# Shaping a nanobody against a DUF3000 protein

The binder covers a stretch of β-sheet and its neighbouring loops on a DUF3000 domain-containing protein from Propionibacteriaceae. This surface mixes hydrophobic side chains with charged ones, including several arginines.

Target sequence: MAADSDETAARQRFDSLVVAIEQFHWRADVSVQTIAAPQRLAEYSYALEADLGRHDEELGSGRLVMLHDPLGSDAWQGTHRLVSLVRADTDFELVTDPLIGEVGWSWFTEALDERKARYRAPAGTVTVVSSRFFGDMNTEPDRAEVEIRTSWTPVLDATTDITAHLAAWQALICHVAGLPPLPEGISPLIPRPWQGPSRDLGDELNNE

Starting nanobody (VHH): EVQLVESGGGLVQAGGSLRLSCVASGIDLDMAIMAWYRQPPGNERDWVATIFGDRTAYADSVKGRFTVSRDNAKNTLYLQMNSLEPEDTATYYCWDYYARIWGQGTLVTVSS

Modelled complex:
Amino acid sequence: MAADSDETAARQRFDSLVVAIEQFHWRADVSVQTIAAPQRLAEYSYALEADLGRHDEELGSGRLVMLHDPLGSDAWQGTHRLVSLVRADTDFELVTDPLIGEVGWSWFTEALDERKARYRAPAGTVTVVSSRFFGDMNTEPDRAEVEIRTSWTPVLDATTDITAHLAAWQALICHVAGLPPLPEGISPLIPRPWQGPSRDLGDELNNE
Amino acid sequence: EVQLVESGGGLVQAGGSLRLSCVASGIDLDMAIMAWYRQPPGNERDWVATIFGDRTAYADSVKGRFTVSRDNAKNTLYLQMNSLEPEDTATYYCWDYYARIWGQGTLVTVSS
């Protein structure tokens, strides 16, 4: 074999993380699928998309990328990086709160802290978009959307694995969508698990 | 809502240089995974470059000739293209990986 033994070991460690992600037990109302990772942003990458829904209605969604460079970087303070987008449509009055930025950031950090998902170098933004309709247009409701973009370096060792970070990320999606957190081990009562937008999408991820 | 507007395309002779701009609104580019793609006439879009934070990546065909960068104060993504070749002729698009939003594109024509 011409490959460096360090390179082989790094690939094996990354593959083990991917297996752990693929074996993670998501909530019944969260539908997850693997998606194309960004091109060549790191030596190893893995990406997934999660959709939170009930009664065939999407409540929120997220996309998560895991990046790994065995040499790491100073900016990451480590060799792995998780990069996330979480978004949901929400009540107009909530997103007009002048503290929504601080609140959104606290949702992110509390999700990790409560699950003891140790991390370094967190960064992120909270973006809100709202539209208010005026005039005699009784069929056009006010619209609001919250988007939280974050990145952080997971601390992964013998005592902490990636699953704590997935649990935190799932909790963040649910919180942004306005759902209360569930007790550990309890799934919401849903007549059937939501299948996500992919049941009726076709190939929409390749469009705009 | 995210909007991306590309500009800076035009006609340039082989060996020349051109800088493309992509002005973004509705997102903070500092936290975005952004990319440039190009679509040669009659062909599919090809990946050109990606930027996230201080990391950049390039397609082999442009490596060493093109540089992607970002000006956070102007919320603008750039593609500096040097040593242009006729094969670089294409409509160039910027792309937000997470929002899956394309710009309208800017045409670059490299004459031999």
């Amino acid at each position: 074999m011409a490959a460096d033994s360090d390179e082989t070991a790094a690939r094996q460690r990354f593959d083990s993380l991917v297996v752990a992600i693929e074996q993670f037990h998501w909530r019944a109302d969260v539908s997850v699928q693997t998606i194309a990772a960004p091109q060549r942003l790191a030596e190893y990458s893995y990406a997934l998309e999660a959709d939170l829904g009930r009664h065939d209605e999407e409540l929120g969604s997220g996309r998560l990328v895991m990046l790994h460079d065995p040499l790491g970087s100073d900016a990451w303070q480590g060799t792995h990086r998780l990069v996330s987008l979480v978004r949901a449509d929400t009540d107009f009055e909530l997103v007009t709160d002048p503290l929504i930025g601080e609140v959104g950031w606290s949702w992110f950090t509390e999700a990790l802290d409560e699950r003891k998902a140790r991390y370094r170098a967190p960064a992120g933004t909270v973006t809100v978009v709202s539209s208010r309709f005026f005039g005699d247009m009784n069929t056009e409701p006010d619209r609001a959307e919250v988007e939280i973009r974050t990145s952080w370096t997971p601390v992964l060792d013998a005592t902490t694995d990636i699953t704590a970070h997935l649990a935190a990320w799932q909790a963040l999606i649910c919180h942004v969508a306005g759902l209360p957190p569930l007790p550990e081990g309890i799934s919401p009562l849903i007549p059937r698990p939501w299948q996500g937008p992919s049941r009726d999408l076709g190939d929409e991820l390749n469009n705009e | 809502e995210v909007q991306l507007v590309e500009s800076g395309g035009g006609l340039v002779q082989a060996g020349g240089s051109l800088r493309l701009s992509c002005v973004a609104s509705g997102i903070d580019l500092d936290m975005a995974i952004m990319a440039w793609y190009r679509q040669p006439p009659g062909n599919e879009r090809d990946w050109v470059a990606t930027i996230f934070g201080d990391r950049t990546a390039y397609a082999d065909s442009v490596k060493g000739r093109f540089t992607v960068s970002r000006d956070n104060a102007k919320n603008t993504l750039y593609l500096q293209m040097n040593s242009l070749e006729p094969e670089d002729t294409a409509t160039y698009y910027c792309w937000d990986y997470y929002a899956r939003i394309w710009g309208q594109g800017t045409l670059v024509t490299v004459s031999s």

All structures and outcomes here are model predictions, untested by experiment. Residues are numbered sequentially along each chain, not by an antibody scheme. Each mutant is made from the best design so far, called the template, and compared with it. Every edit is in the binder.

## CDR3, CDR2 and the target's sheet

Binder W95, in CDR3, has no stable contact with the target. What does W95H do?

Result: Predicted affinity is about the same, and the template stays. The smaller, more polar histidine finds no partner either. Nearby contacts rearrange with no net effect.

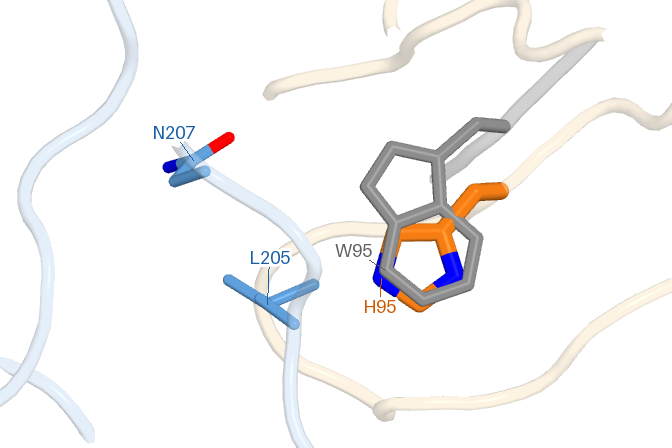
W95H near target L205 and N207, with the old side chain in gray, the new one in orange and target residues in blue. In every panel, a dashed line is a polar contact in that particular model; only those that persist from model to model count as bonds in the text.

Binder Y98 lies against target R63, V65, V83, S84 and L85, hydrogen-bonding to the V83 backbone and, through its own backbone, to R63. How does Y98W fare?

Result: Computed binding goes up, and this mutant becomes the template. Tryptophan keeps those neighbours and reaches target R149, but loses the bond to V83. This largely hydrophobic patch may prefer a side chain without a hydroxyl to bury.

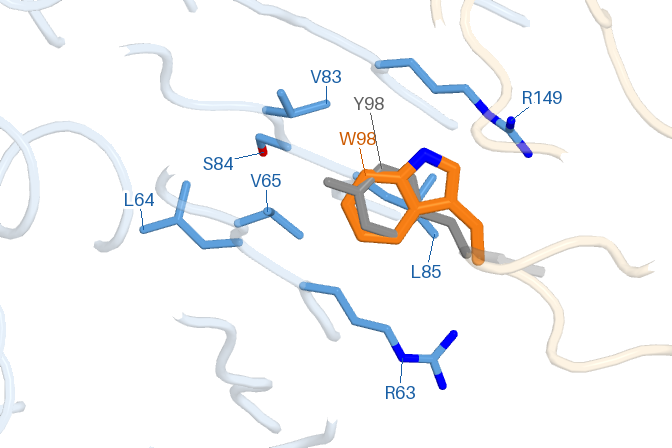
Y98W among target R63, V65, V83, S84, L85 and R149.

In CDR2, binder F52 rests on target L41, V83 and S151. What follows from F52I?

Result: The edit is expected to reduce affinity, so F52 stays. Isoleucine still meets target L41 and V83, but not S151. Its branch next to the backbone may fit this site poorly.

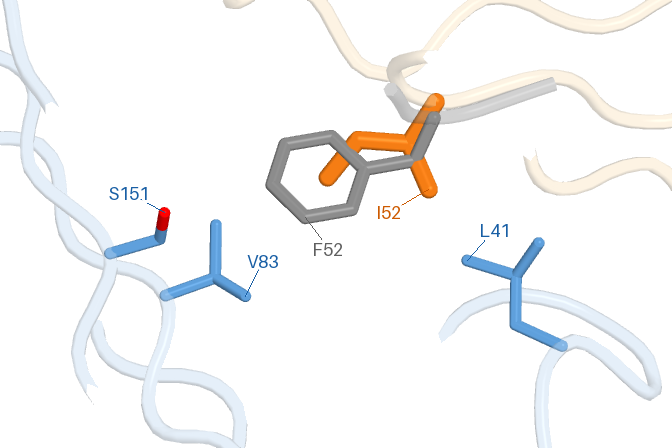
F52I beside target L41, V83 and S151.

Binder Y97 hydrogen-bonds to the backbone of target A36 and nestles against A36, A37, P38 and V65. What happens with Y97L?

Result: Predicted affinity decreases, and Y97 is kept. Leucine loses these contacts and the binder shifts, with its backbone bond to target R63 passing from position 98 to 97. The tyrosine's ring and hydroxyl probably anchor CDR3 to the target loop.

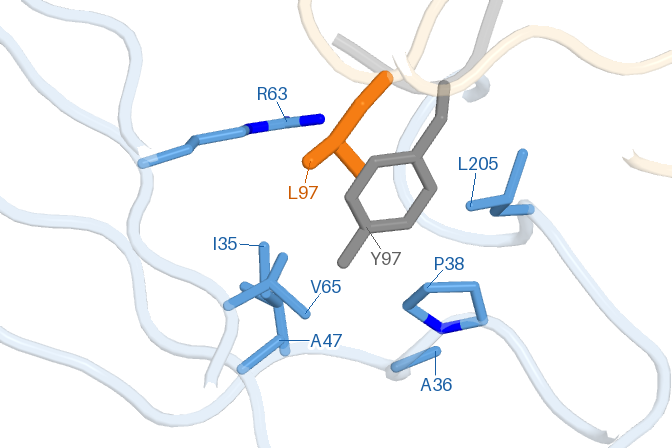
Y97L with target A36, P38, R63 and V65.

## Around the charged rim

Binder A57, in CDR2, touches target R40. Does A57N change anything?

Result: Computed binding holds level, and the edit is dropped. Asparagine keeps the contact and adds a hydrogen bond to the backbone of target R40. That bond may only repay the cost of taking water away from the amide.

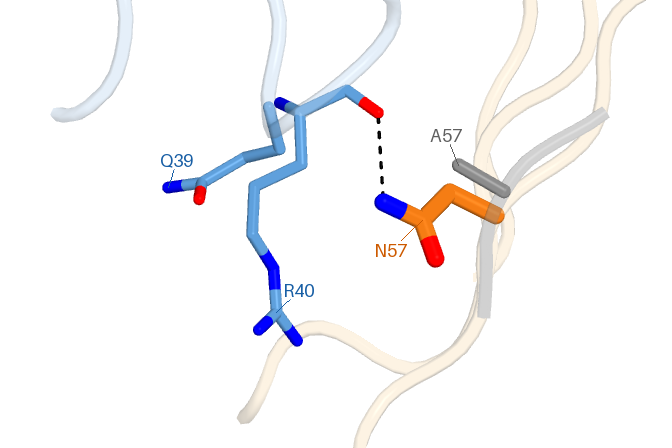
A57N next to target Q39 and R40.

Binder R100, in CDR3, forms a salt bridge with target E49 but also sits near the positive target R63. What does R100K do?

Result: Predicted affinity is essentially unchanged, so R100 remains. Lysine has the same attraction and the same repulsion, which suggests that arginine's particular shape is not needed.

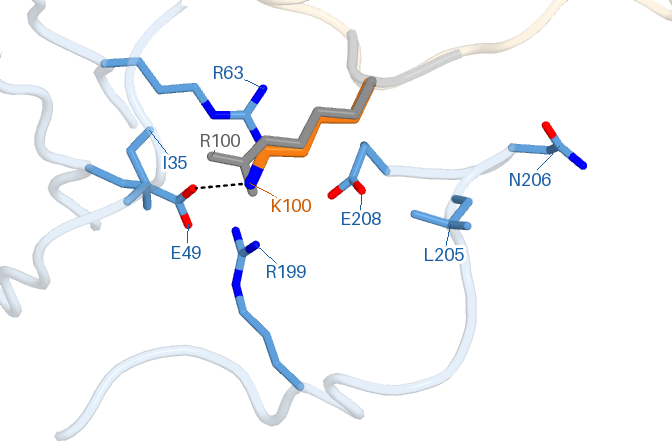
R100K near target E49, R63 and R199.

Starting from that same arginine, with target E49 and R63 beside it, what about R100W?

Result: The edit is expected neither to help nor to hurt, and is not kept. Tryptophan leans on target R63 and L205. New packing and relief from repulsion may offset the lost salt bridge.

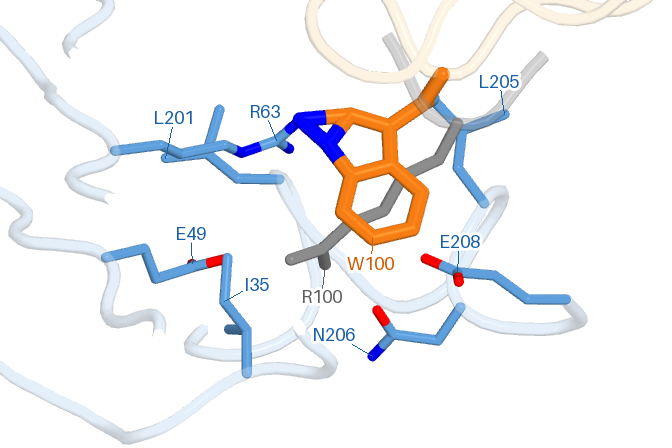
R100W near target E49, R63 and L205.

Binder D28, in CDR1, contacts target T125. How does D28E compare?

Result: Computed binding stays about where it was, and D28 remains. Glutamate touches the same threonine with the same charge, so its extra length appears to offer nothing.

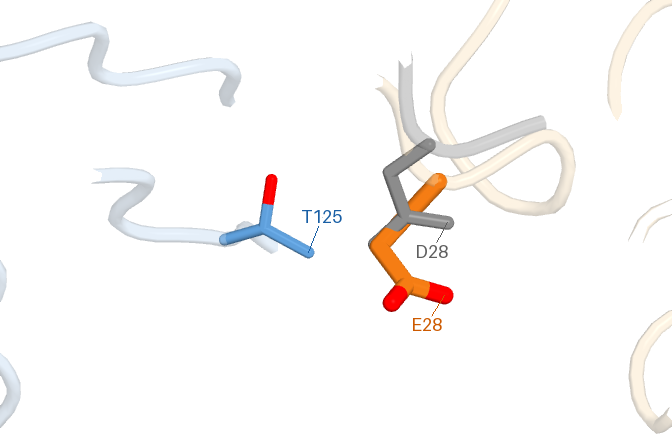
D28E beside target T125.

Binder A57 still sits against target R40. What is the effect of A57P?

Result: The edit is expected to enhance affinity and enters the template. Proline touches target L41 as well as R40. Its ring adds nonpolar surface and restricts the backbone, and either could explain a gain that asparagine does not give.

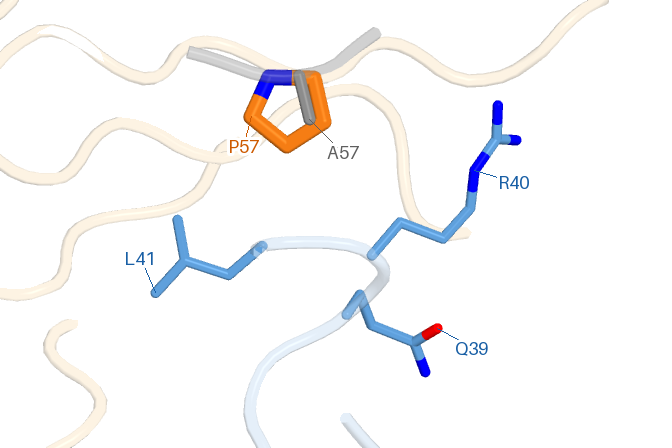
A57P with target Q39, R40 and L41.

## The CDR3 contact patch

Binder Y97 bonds to the backbone of target A36 and covers target A37, P38 and V65. How does Y97K fare?

Result: Predicted affinity decreases sharply, and the template stands. The mutant cannot be placed reliably on the target, so there are no new contacts to read. A flexible, charged chain is probably a poor substitute for a ring on this nonpolar surface.

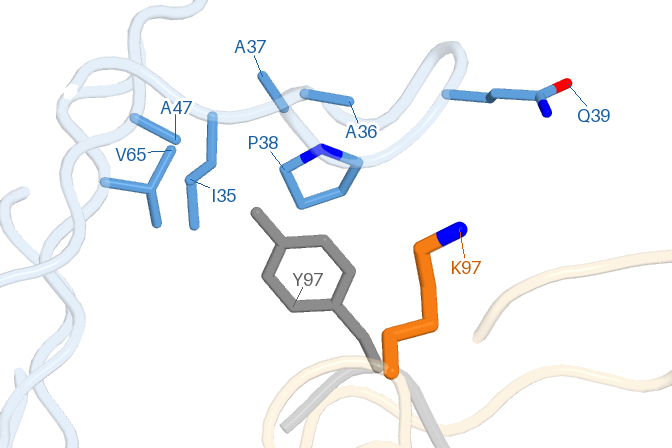
Y97K with target A36, A37, P38 and V65.

Binder W98 spreads across target R63, V65, V83, S84, L85 and R149. What does W98L do?

Result: Computed binding goes up, and L98 is carried forward. Leucine touches only target R63 and L85, keeping the backbone bond to R63. Elsewhere, binder D28, I33 and F52 gain contact with target T125, V83 and L67 respectively, while binder T50 loses a hydrogen bond to target Q39. Like tryptophan, leucine has no hydroxyl, and its smaller size may let the other loops settle closer.

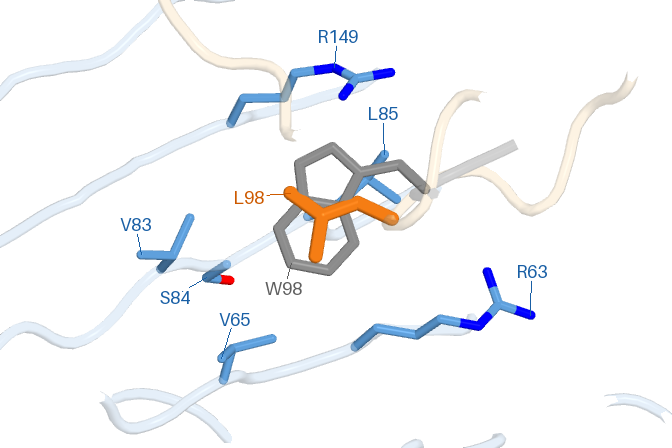
W98L among target R63, V65, V83, L85 and R149.

## The CDR1 and CDR2 contacts

Binder G26, in CDR1, only grazes target T127 and E147. What comes of G26V?

Result: Predicted affinity holds steady, and glycine stays. Valine reaches target V129, but this peripheral contact may be too exposed to matter.

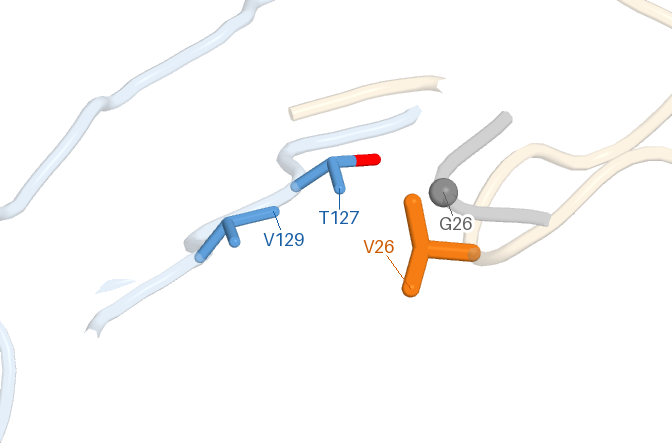
G26V near target T127 and V129.

Binder R55, in CDR2, forms a salt bridge with target D69, lies against target W76 and hydrogen-bonds to the backbone of target L41. What does R55K do?

Result: Computed binding is much the same, so R55 is retained. Lysine preserves the salt bridge and the W76 contact, and touches target L41 without the hydrogen bond. A long, positive side chain seems sufficient.

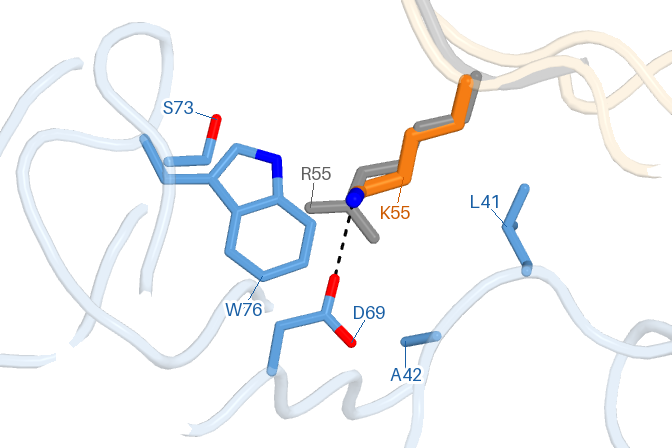
R55K with target L41, D69 and W76.

Binder A59 makes only marginal contact with target R40. How does A59S compare?

Result: No real change in affinity is expected, and the template stays. Serine remains just as marginal, with no evident target partner for its hydroxyl.

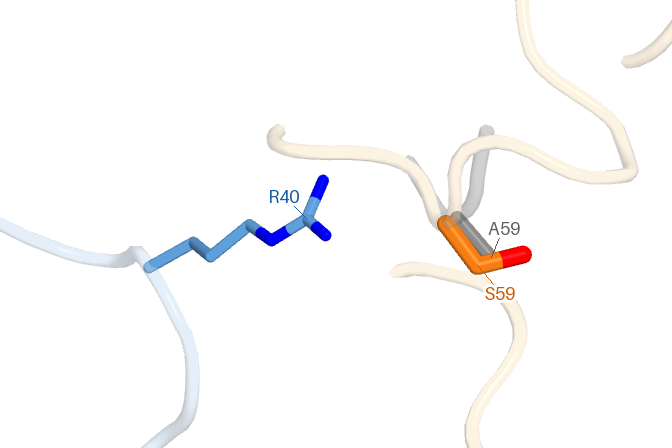
A59S beside target R40.

Binder I33, in CDR1, fits against target P38, L41 and V83. What happens with I33W?

Result: The edit is expected to hurt and is discarded. Tryptophan adds target V65 and L67 to those contacts, but binder M31 loses target R149, T150 and S151. The bulky ring probably gains its own contacts by displacing part of CDR1.

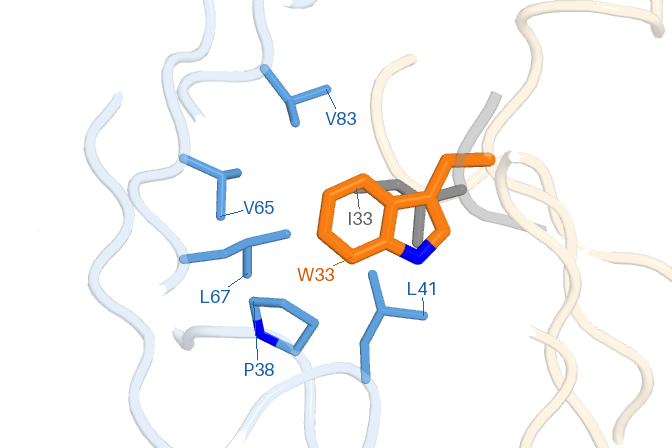
I33W among target P38, L41, V65, L67 and V83.

Returning to binder A59, on the fringe of target R40, what does A59P do?

Result: Predicted affinity is about level, and alanine stays. Proline scarcely reaches target R40, and binder D60 loses its salt bridge to that arginine. The contacts do not explain why this loss has no apparent cost.

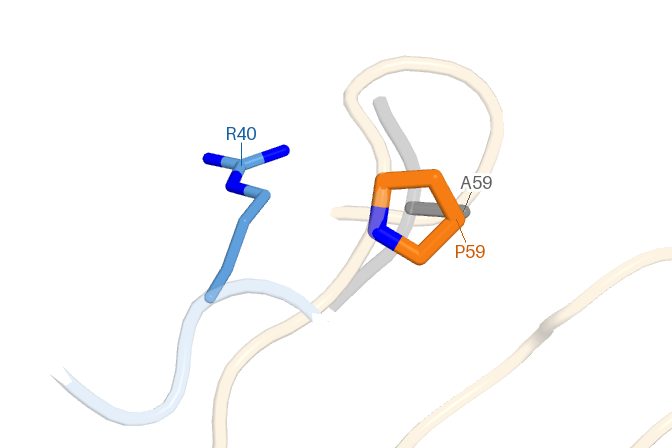
A59P beside target R40.

Binder F52 now lies on target L41, L67 and V83. How does F52L fare?

Result: Computed binding is similar, and F52 remains. Leucine keeps only target L41, which binder T50 now also touches. An aromatic ring seems dispensable here.

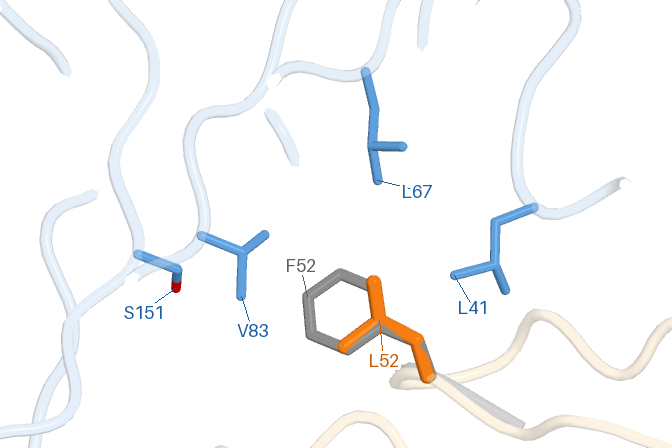
F52L with target L41, L67 and V83.

With binder F52 on those same target residues, what about F52M?

Result: Predicted affinity hardly moves, and the template is unchanged. Methionine meets target L41 and L67, while binder M31 and L98 lose packing against target S151 and R63 respectively. Neither methionine nor leucine branches next to the backbone, so shape may explain the isoleucine result, although that mutant comes from an earlier template.

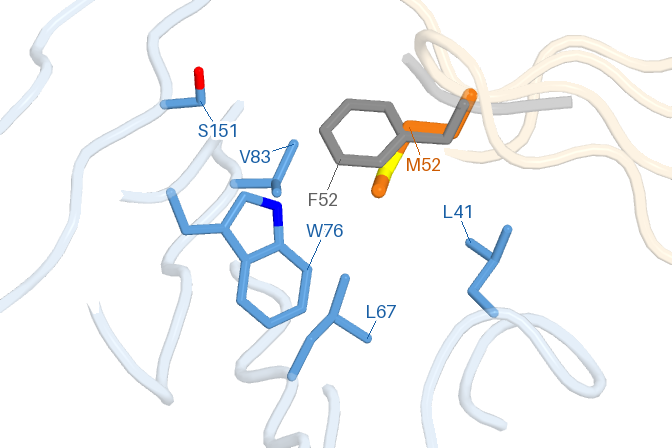
F52M with target L41, L67, W76 and V83.

## The whole interface

The best design carries A57P and Y98L, the latter reached by way of tryptophan. Its computed binding is far better than that of the starting nanobody, and its interface is predicted with confidence.

Final sequence: EVQLVESGGGLVQAGGSLRLSCVASGIDLDMAIMAWYRQPPGNERDWVATIFGDRTPYADSVKGRFTVSRDNAKNTLYLQMNSLEPEDTATYYCWDYLARIWGQGTLVTVSS

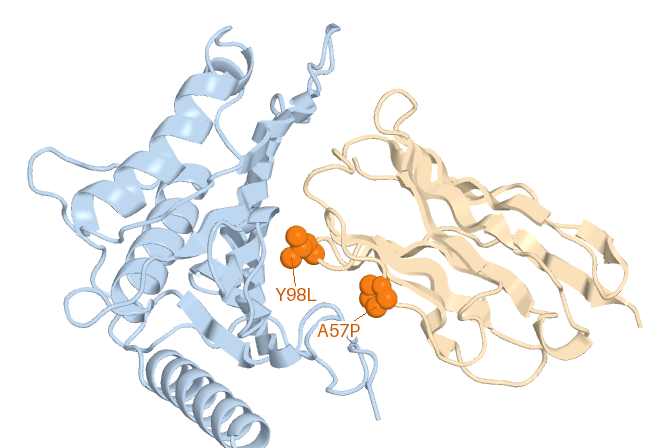
The final complex, with the target in pale blue, the binder in pale orange and the side chains changed by A57P and Y98L as orange spheres.

## What this target wants

The predictions favor a binder anchored by Y97, whose ring and hydrogen bond engage the target loop from A36 to P38. Beside it, position 98 does best with a compact hydrophobic side chain: leucine outranks tryptophan, which outranks tyrosine. Around target L41, the predictions favor isoleucine at binder position 33, proline at 57, and phenylalanine, leucine or methionine at 52.

Charged residues complete the modelled interface. Either arginine or lysine at binder position 55 pairs with target D69, while position 100 accepts arginine, lysine or tryptophan. Binder D60 and D96 pair with target R40 and R149, and binder M31 lies across the sheet, though no mutant tests these three directly.

The edits to avoid are leucine and especially lysine at 97, tryptophan at 33, and isoleucine at 52. Those tried at 26, 28, 59 and 95 bring no predicted gain. An added contact is not enough on this surface: the predictions favor side chains that fit while leaving their neighbours well seated.